# Mutating a minibinder against an ABM domain-containing protein

The target is a bacterial ABM domain-containing protein.

Target sequence: MASSLFRTRESPWTRRGPHRGCSTLSWNPHDRSGYSRGGLRHVGRYEGVTMLAMWVKVRVKPQLRQRFLEAIEVDALGSERDEPGCLRFNVLQDERDENVYYFYEVYEDQAALEAHRTMPHYAVWRAAADTLDGPAEATRCKTVFPAGRAYWAKP

Starting binder: MNERFVQTVVEQLIKYENDPSYQKSVIEALFEIGQADVLKKAYDRLPDDIKKILKSVLKELSQ

Predicted structure:
Amino acid sequence: MASSLFRTRESPWTRRGPHRGCSTLSWNPHDRSGYSRGGLRHVGRYEGVTMLAMWVKVRVKPQLRQRFLEAIEVDALGSERDEPGCLRFNVLQDERDENVYYFYEVYEDQAALEAHRTMPHYAVWRAAADTLDGPAEATRCKTVFPAGRAYWAKP
Amino acid sequence: MNERFVQTVVEQLIKYENDPSYQKSVIEALFEIGQADVLKKAYDRLPDDIKKILKSVLKELSQ
């Protein structure tokens, strides 16, 4: 009964890989930035390069859709802007049901996800739970492809 | 210190001036996640009707 991860409507392969090669060979274990710092962990160390993702499906009450959108926008944009550990926060609408939305959230690790839940923009979203028609369905994932922190680092 | 967090809260509460139930829910959620300092720093920027809601929540939480 359940379909693939996205349920339908996935474009053909369009992935952005790492751009140019890594920077120097020097290594600093306290530096979580990727490319320009040049730690060997950026190449070929898959266990250290997986991220924590949350795939969230929600249904909204149609009459409250605007309030829902305004609240999740505060959370999503605040998360990407103000949380170093929130790498992605994208909000998607199902093309077959305008009242169904998906959140694609990517965090560096569990600590980053927990930090997200202490943020004021998260509280704004949490306070809008009454706009939902039923419970949110959250699935915890880890990234598989692409490998490497440089791809996941924010622009 | 957390000026953008304070500004986010102030703007959201003022934007929903006609929805005190939602304002109260935002304030309650901030206390639940441990962000009382954000509300304290926001206090002097809040209109009186929102200050009253915040005081009501504080009173409820002290019980």

All structures and binding outcomes here are computed predictions, not measurements.

## Round 1: Q12L+Y22M

What happens when two polar side chains turn hydrophobic? The variant underperforms the starting design, our first reference, by a wide margin in silico. On helix 1, L12 keeps the contact with target V124 and adds V74. On helix 2, M22 still lies against target A127 and A128, but tyrosine's ring and its hydrogen bond to the V124 backbone are gone, and the binder shifts. Flexible methionine may brace this patch less well.

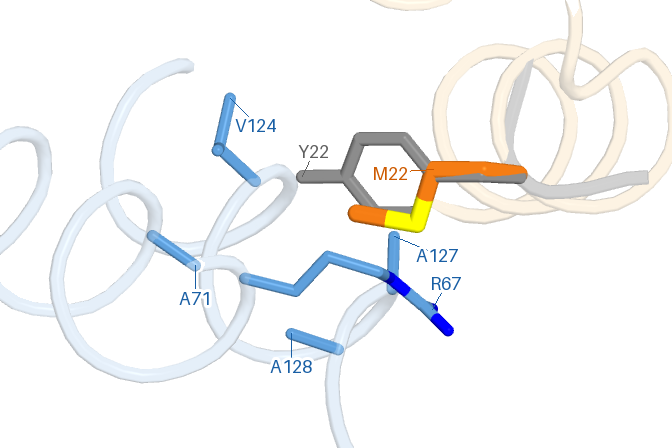
Y22M near target V124, A127 and A128, with the old side chain gray, the new one orange and target residues blue. Throughout, dashed lines are the polar contacts of just the one model drawn; the discussion ignores those that don't recur across predictions.

## Round 2: F5M+Q12E+E32K

How does a methionine fare alongside two charge changes? It performs about as well as the reference. M5 retains phenylalanine's contacts with target M119 and P120 and adds D82, while E12 stays against target V124. K32 gives up the salt bridge to target R126, so that pairing seems either dispensable or compensated here. The reference stays.

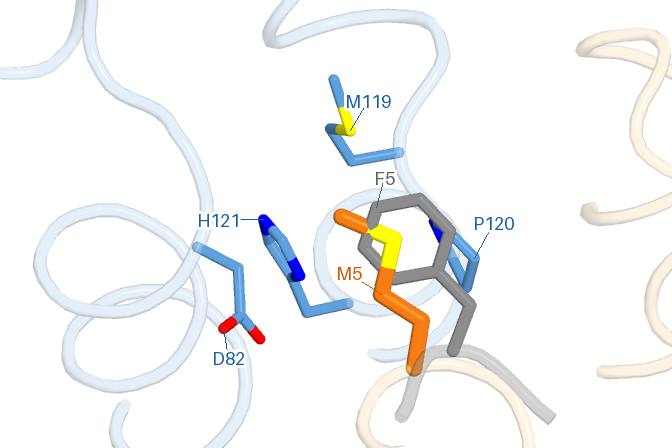
F5M beside target D82, M119 and P120.

## Round 3: A29F+Q35T

What about a bulkier residue on helix 2 and a shorter one in the following loop? This pair underperforms badly in silico. F29 reaches beyond target A123 to R126 and A127, but the binder moves and its E32 loses the salt bridge to target R126. T35 only grazes target T118, whereas glutamine hydrogen-bonds to that backbone and rests on P120. Either crowding or lost reach could be responsible.

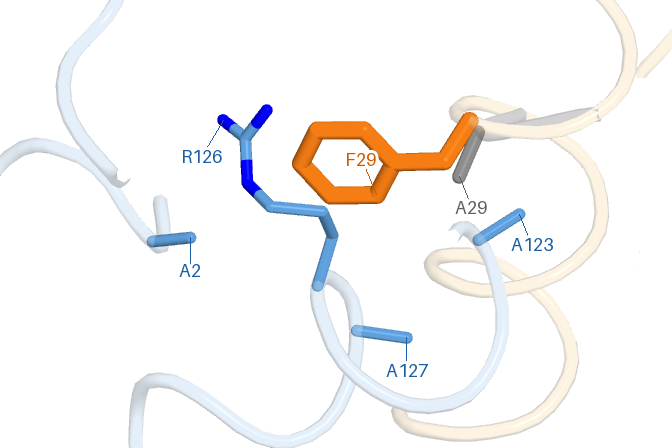
A29F near target A123, R126 and A127.

## Round 4: R4K+V9I+I33H

What do two conservative swaps and a histidine do? They fall far below the reference in silico. K4 loses the salt bridge to target D82, and position 9 remains marginal. I33 nestles among target T118, M119, Y122 and A123, but the more polar H33 keeps only A123. The binder's Y22 also loses its hydrogen bond as the pose changes, so several losses may add up.

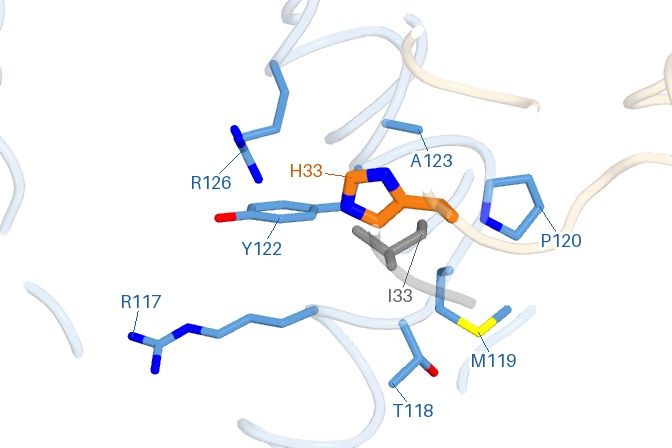
I33H among target T118, M119, Y122 and A123.

## Round 5: F5W+S25D+E32M

How does the design respond to a larger ring and a relocated negative charge? It underperforms in silico. W5 touches the same target residues as phenylalanine, M119 and P120. D25 stays on target A127 but sits near the like-charged D130, and M32 cannot form the salt bridge to target R126. Poorer charge matching along helix 2 is a plausible cause.

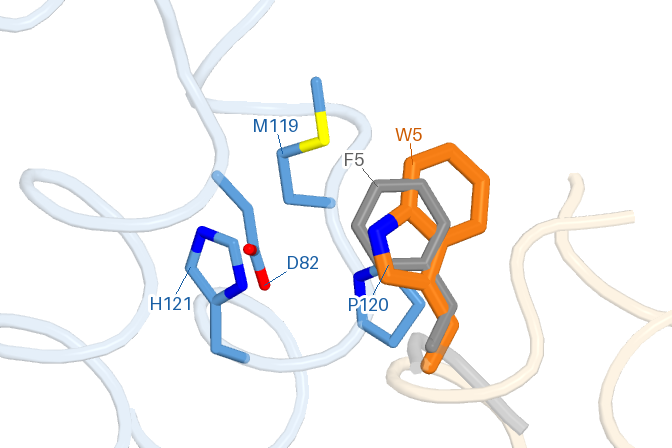
F5W beside target M119 and P120.

## Round 6: Q35T+V38M

What if threonine 35 is paired with methionine on helix 3? The result is a large computed drop. M38 makes fuller contact with target P120 than valine does, yet T35 again loses P120 and the hydrogen bond to the T118 backbone. Two poor variants now share Q35T, which suggests that glutamine's reach matters, though neither isolates it.

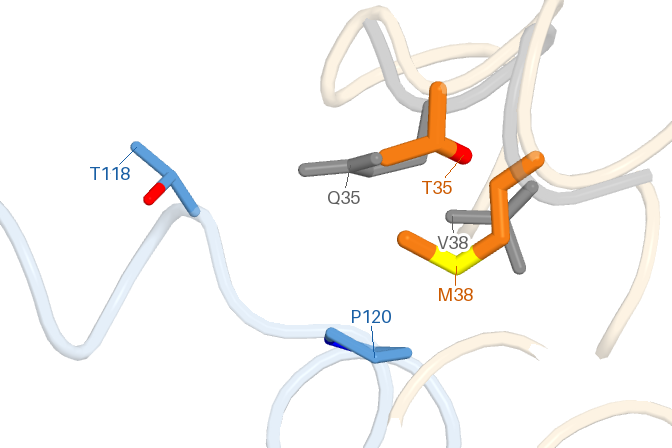
Q35T and V38M with target T118 and P120.

## Round 7: D37E+K40E

What comes of placing two glutamates on helix 3? The variant outperforms the reference in silico, and both mutations carry forward. Position 37 has no stable target contact before or after. E40, unlike lysine, settles against target A2, S3 and F6. In the shifted pose, binder L39 and L54 also meet target F6, and binder L58 meets target L5. Engaging the target's N-terminal segment may explain the gain.

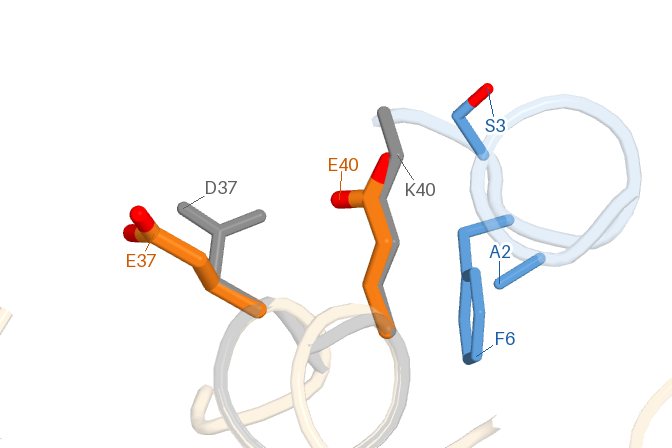
K40E and D37E with target A2, S3 and F6.

## Round 8: Y22F+S25A+E32D

Does trimming three side chains on helix 2 matter? The prediction is essentially unchanged, and the reference stays. F22 loses the hydrogen bond to target V124 but keeps A127 and A128. A25 still touches target A127, and D32 still pairs with target R126. At position 22, the ring appears more important than the hydroxyl.

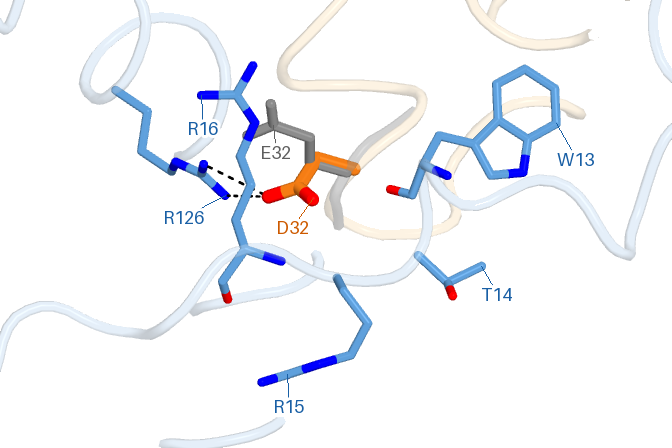
E32D near target W13, R16 and R126.

## Round 9: Q12T+E32D+D44E

How does aspartate 32 do in different company? This combination outperforms in silico and becomes the reference. T12 keeps the contact with target V124, D32 keeps the salt bridge to target R126 with less packing, and position 44 remains off the interface. The binder shifts and sheds some contacts elsewhere, so the contacts do not explain the improvement.

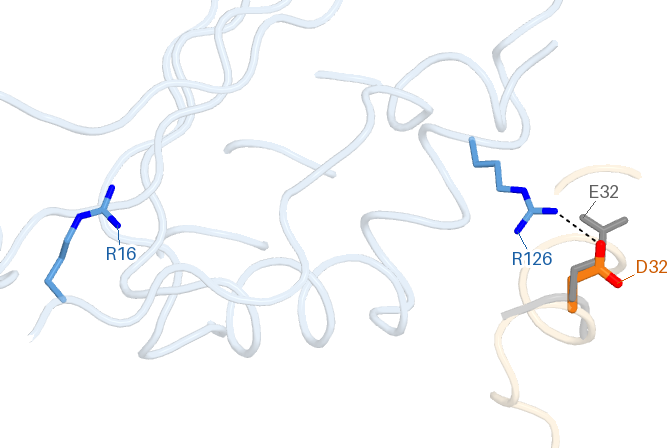
E32D with target R16 and R126.

## Round 10: L30Y+Q35F

What happens with aromatic rings at positions 30 and 35? They underperform severely in silico, and the binder cannot be placed reliably. In the reference, L30 rests on target P120 and A123, while Q35 hydrogen-bonds to target T118. The rings may be too bulky here, and phenylalanine's side chain cannot supply that bond.

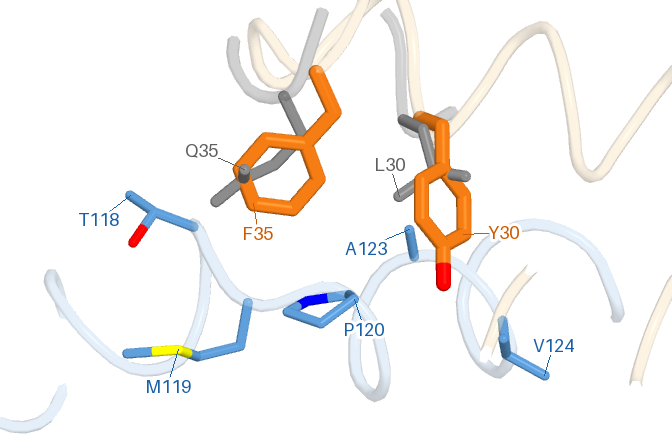
Q35F and L30Y with target T118, P120 and A123.

## Round 11: Y16K+Y22V

What follows from replacing two tyrosines at once? Predicted performance falls sharply. K16 loses tyrosine's contact with target R67 and its hydrogen bond to E70. As the binder shifts, V22 leaves target V124, A127 and A128 and touches R67 instead. As in round 1, a large loss accompanies removal of the ring at position 22.

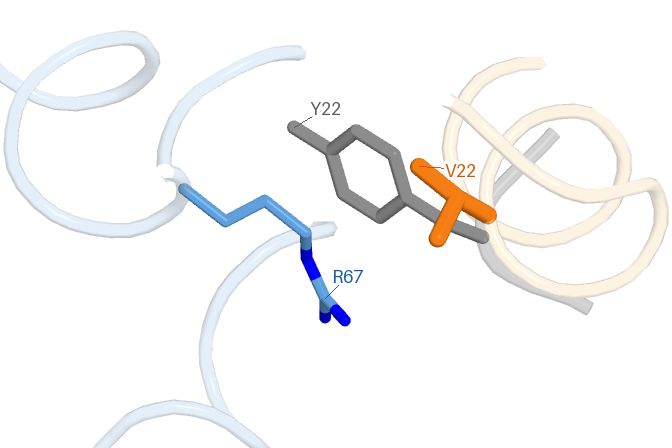
Y22V beside target R67.

## Round 12: R4W+Y22H+D32F

How do three different ring side chains fare together? The variant greatly underperforms in silico, with no trustworthy pose to inspect. W4 and F32 remove the charges that pair with target D82 and R126, while H22 offers a smaller, more polar ring where tyrosine covers target A127 and A128. Any of these could contribute.

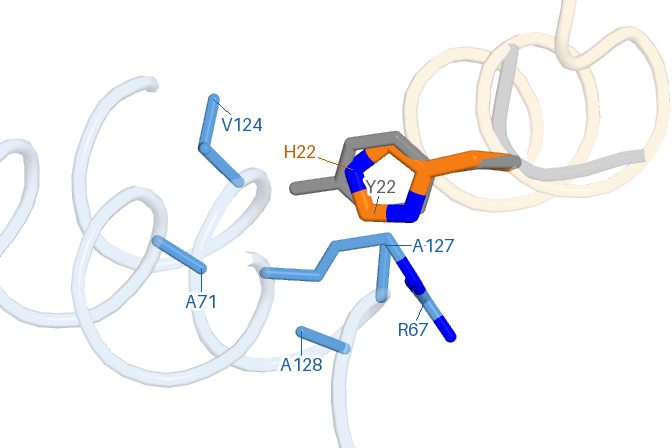
Y22H, overlaid on the reference pose, near target V124, A127 and A128.

## Round 13: F5D+E17Q+V26L

What if helix 1 loses hydrophobic bulk while helix 2 gains some? The design outperforms the reference in silico, and all three mutations are kept. Valine 26 touches only target A127, whereas leucine spans A123, V124 and A127. D5 keeps target P120 but loses M119 and sits near the like-charged D82. Position 17 stays out of contact, though nearby binder D19 gains a salt bridge to target R67. Leucine's fuller packing is an appealing explanation, but it is not tested alone.

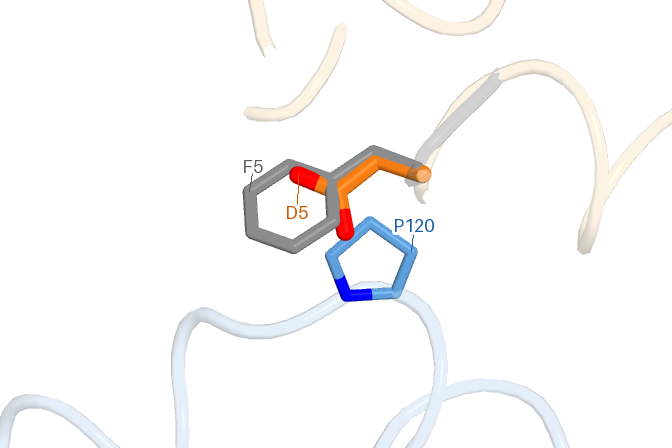
F5D beside target P120.

## Round 14: E11T+Y22F+L54V

What does removing a hydroxyl and shortening two other side chains do? The variant roughly ties the reference in silico and is not adopted. Positions 11 and 54 make no lasting target contact in either form. F22 stays on target A127 and A128, again suggesting that the hydrogen bond to V124 is optional.

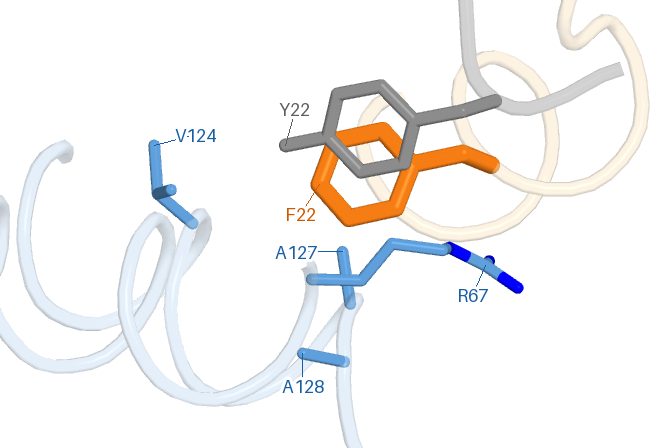
Y22F near target V124, A127 and A128.

## Round 15: K15T+L30Q+A36G

What about one change in each of the first three helices? Together they underperform heavily in silico, leaving the pose uncertain. T15 lacks the charge that pairs with target E70, and Q30 puts a polar amide where leucine meets target P120 and A123. Glycine replaces an alanine that merely brushes target F6, and may loosen helix 3. These effects cannot be separated.

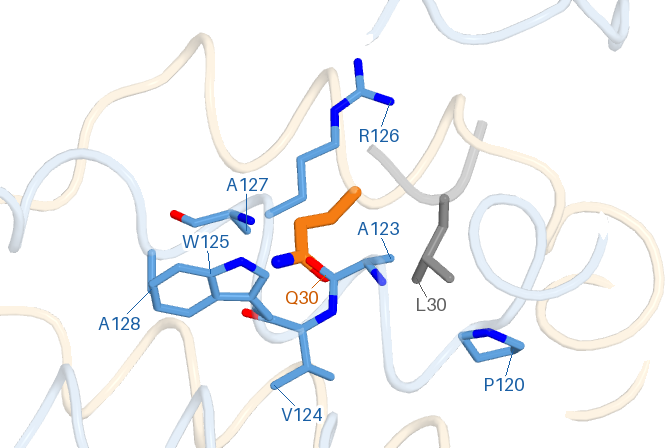
L30Q, overlaid on the reference pose, near target P120, A123 and V124.

## Round 16: I14K+Y16K

How does helix 1 take two more lysines? The computed outcome is about even, so the reference stands. Position 14 remains out of contact. K16 trades a hydrogen bond to target E70 for a salt bridge, perhaps offset by repulsion from target R67. This tolerance points toward Y22V as the problem in round 11, although the reference has since changed.

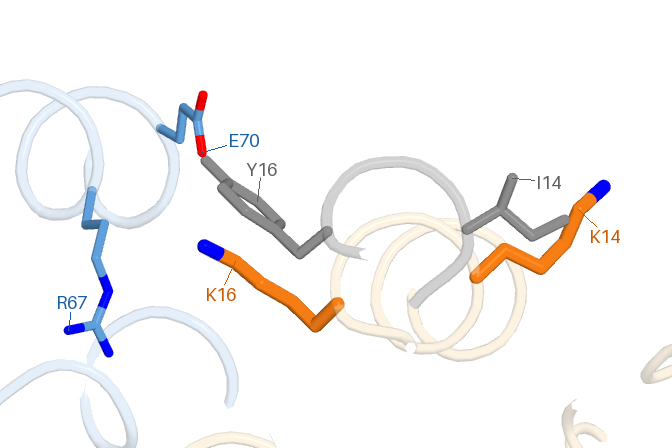
Y16K and I14K with target R67 and E70.

## Round 17: Y22F+L54V

What do these two mutations do without E11T? They run level with the reference in silico and are not kept. F22 again covers target A127 and A128 without the hydrogen bond, and position 54 stays off the interface. Comparison with round 14 suggests that E11T makes little difference.

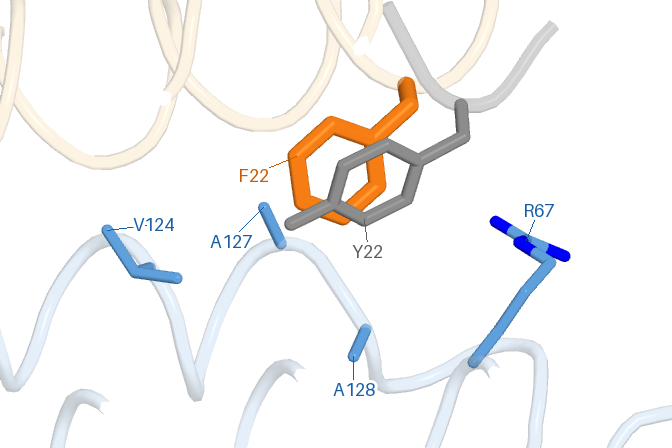
Y22F with target R67, V124, A127 and A128.

## Round 18: R4K+D32Q

What happens when arginine becomes lysine and an acid becomes an amide? The pair underperforms in silico. K4 keeps the salt bridge to target D82 but loses arginine's packing against R81 and D82. Q32 reduces the salt bridge with target R126 to a hydrogen bond. Since round 2 tolerates losing that bridge, arginine's broader contact may account for part of the drop.

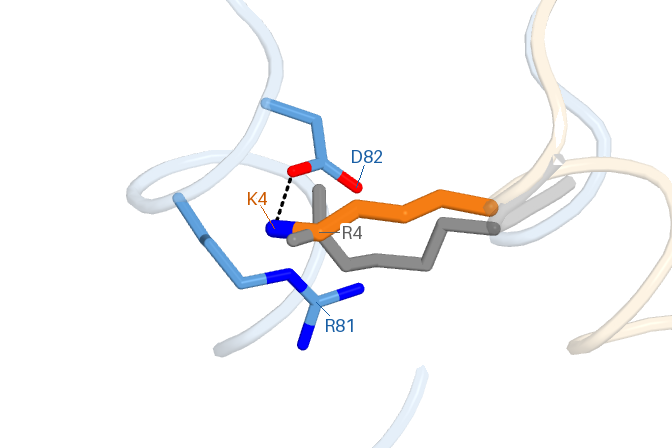
R4K beside target R81 and D82.

## Round 19: D19W+Q35I

How do hydrophobic residues fare in two loops? They underperform by a large margin in silico, and no dependable pose emerges. W19 cannot reproduce the salt bridge to target R67, nor I35 the side-chain hydrogen bond to target T118. These polar links may help position the binder.

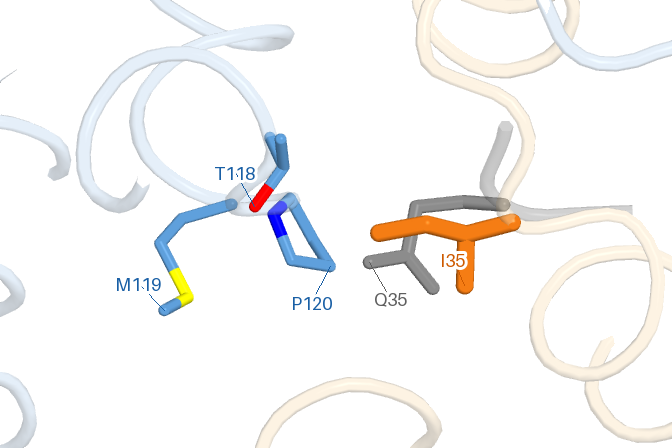
Q35I, overlaid on the reference pose, with target T118, M119 and P120.

## What this target wants from a binder

The best design comes from round 13 and far outperforms the start in silico, with a confidently predicted interface. It carries F5D+Q12T+E17Q+V26L+E32D+D37E+K40E+D44E.

Final binder: MNERDVQTVVETLIKYQNDPSYQKSLIEALFDIGQAEVLEKAYERLPDDIKKILKSVLKELSQ

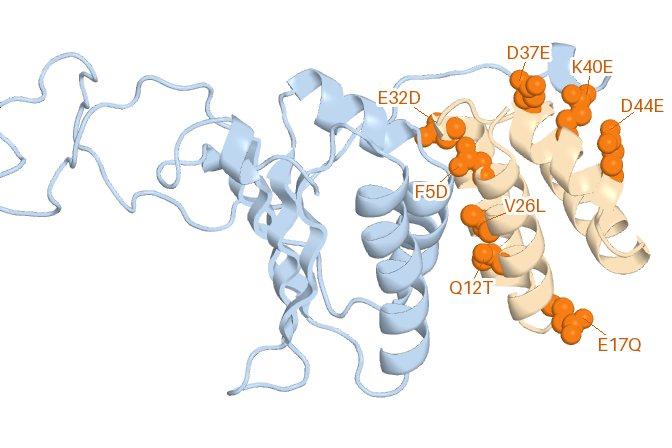
The final complex, with the target pale blue, the binder pale orange and side chains that differ from the start as orange spheres.

Because mutations always come in groups, individual preferences are inferences. The predictions favor a hydrophobic face on helix 2 against target T118 to A128: tyrosine or phenylalanine at 22, leucines at 26 and 30, a small alanine at 29 and isoleucine at 33. They also favor glutamine at 35, which reaches the target's T118 backbone. Every variant replacing it fares far worse.

Around that core, the favored design pairs binder R4, K15, D19 and D32 with target D82, E70, R67 and R126, respectively, and gathers binder F31, L39 and L58 around target F6. Binder positions 5, 12, 16 and 32 accept some variation.

The predictions argue against losing the six-membered ring at 22, putting bulky aromatics at 29 or 30, placing polar residues at 30 or 33, and replacing the binder's R4 or Q35.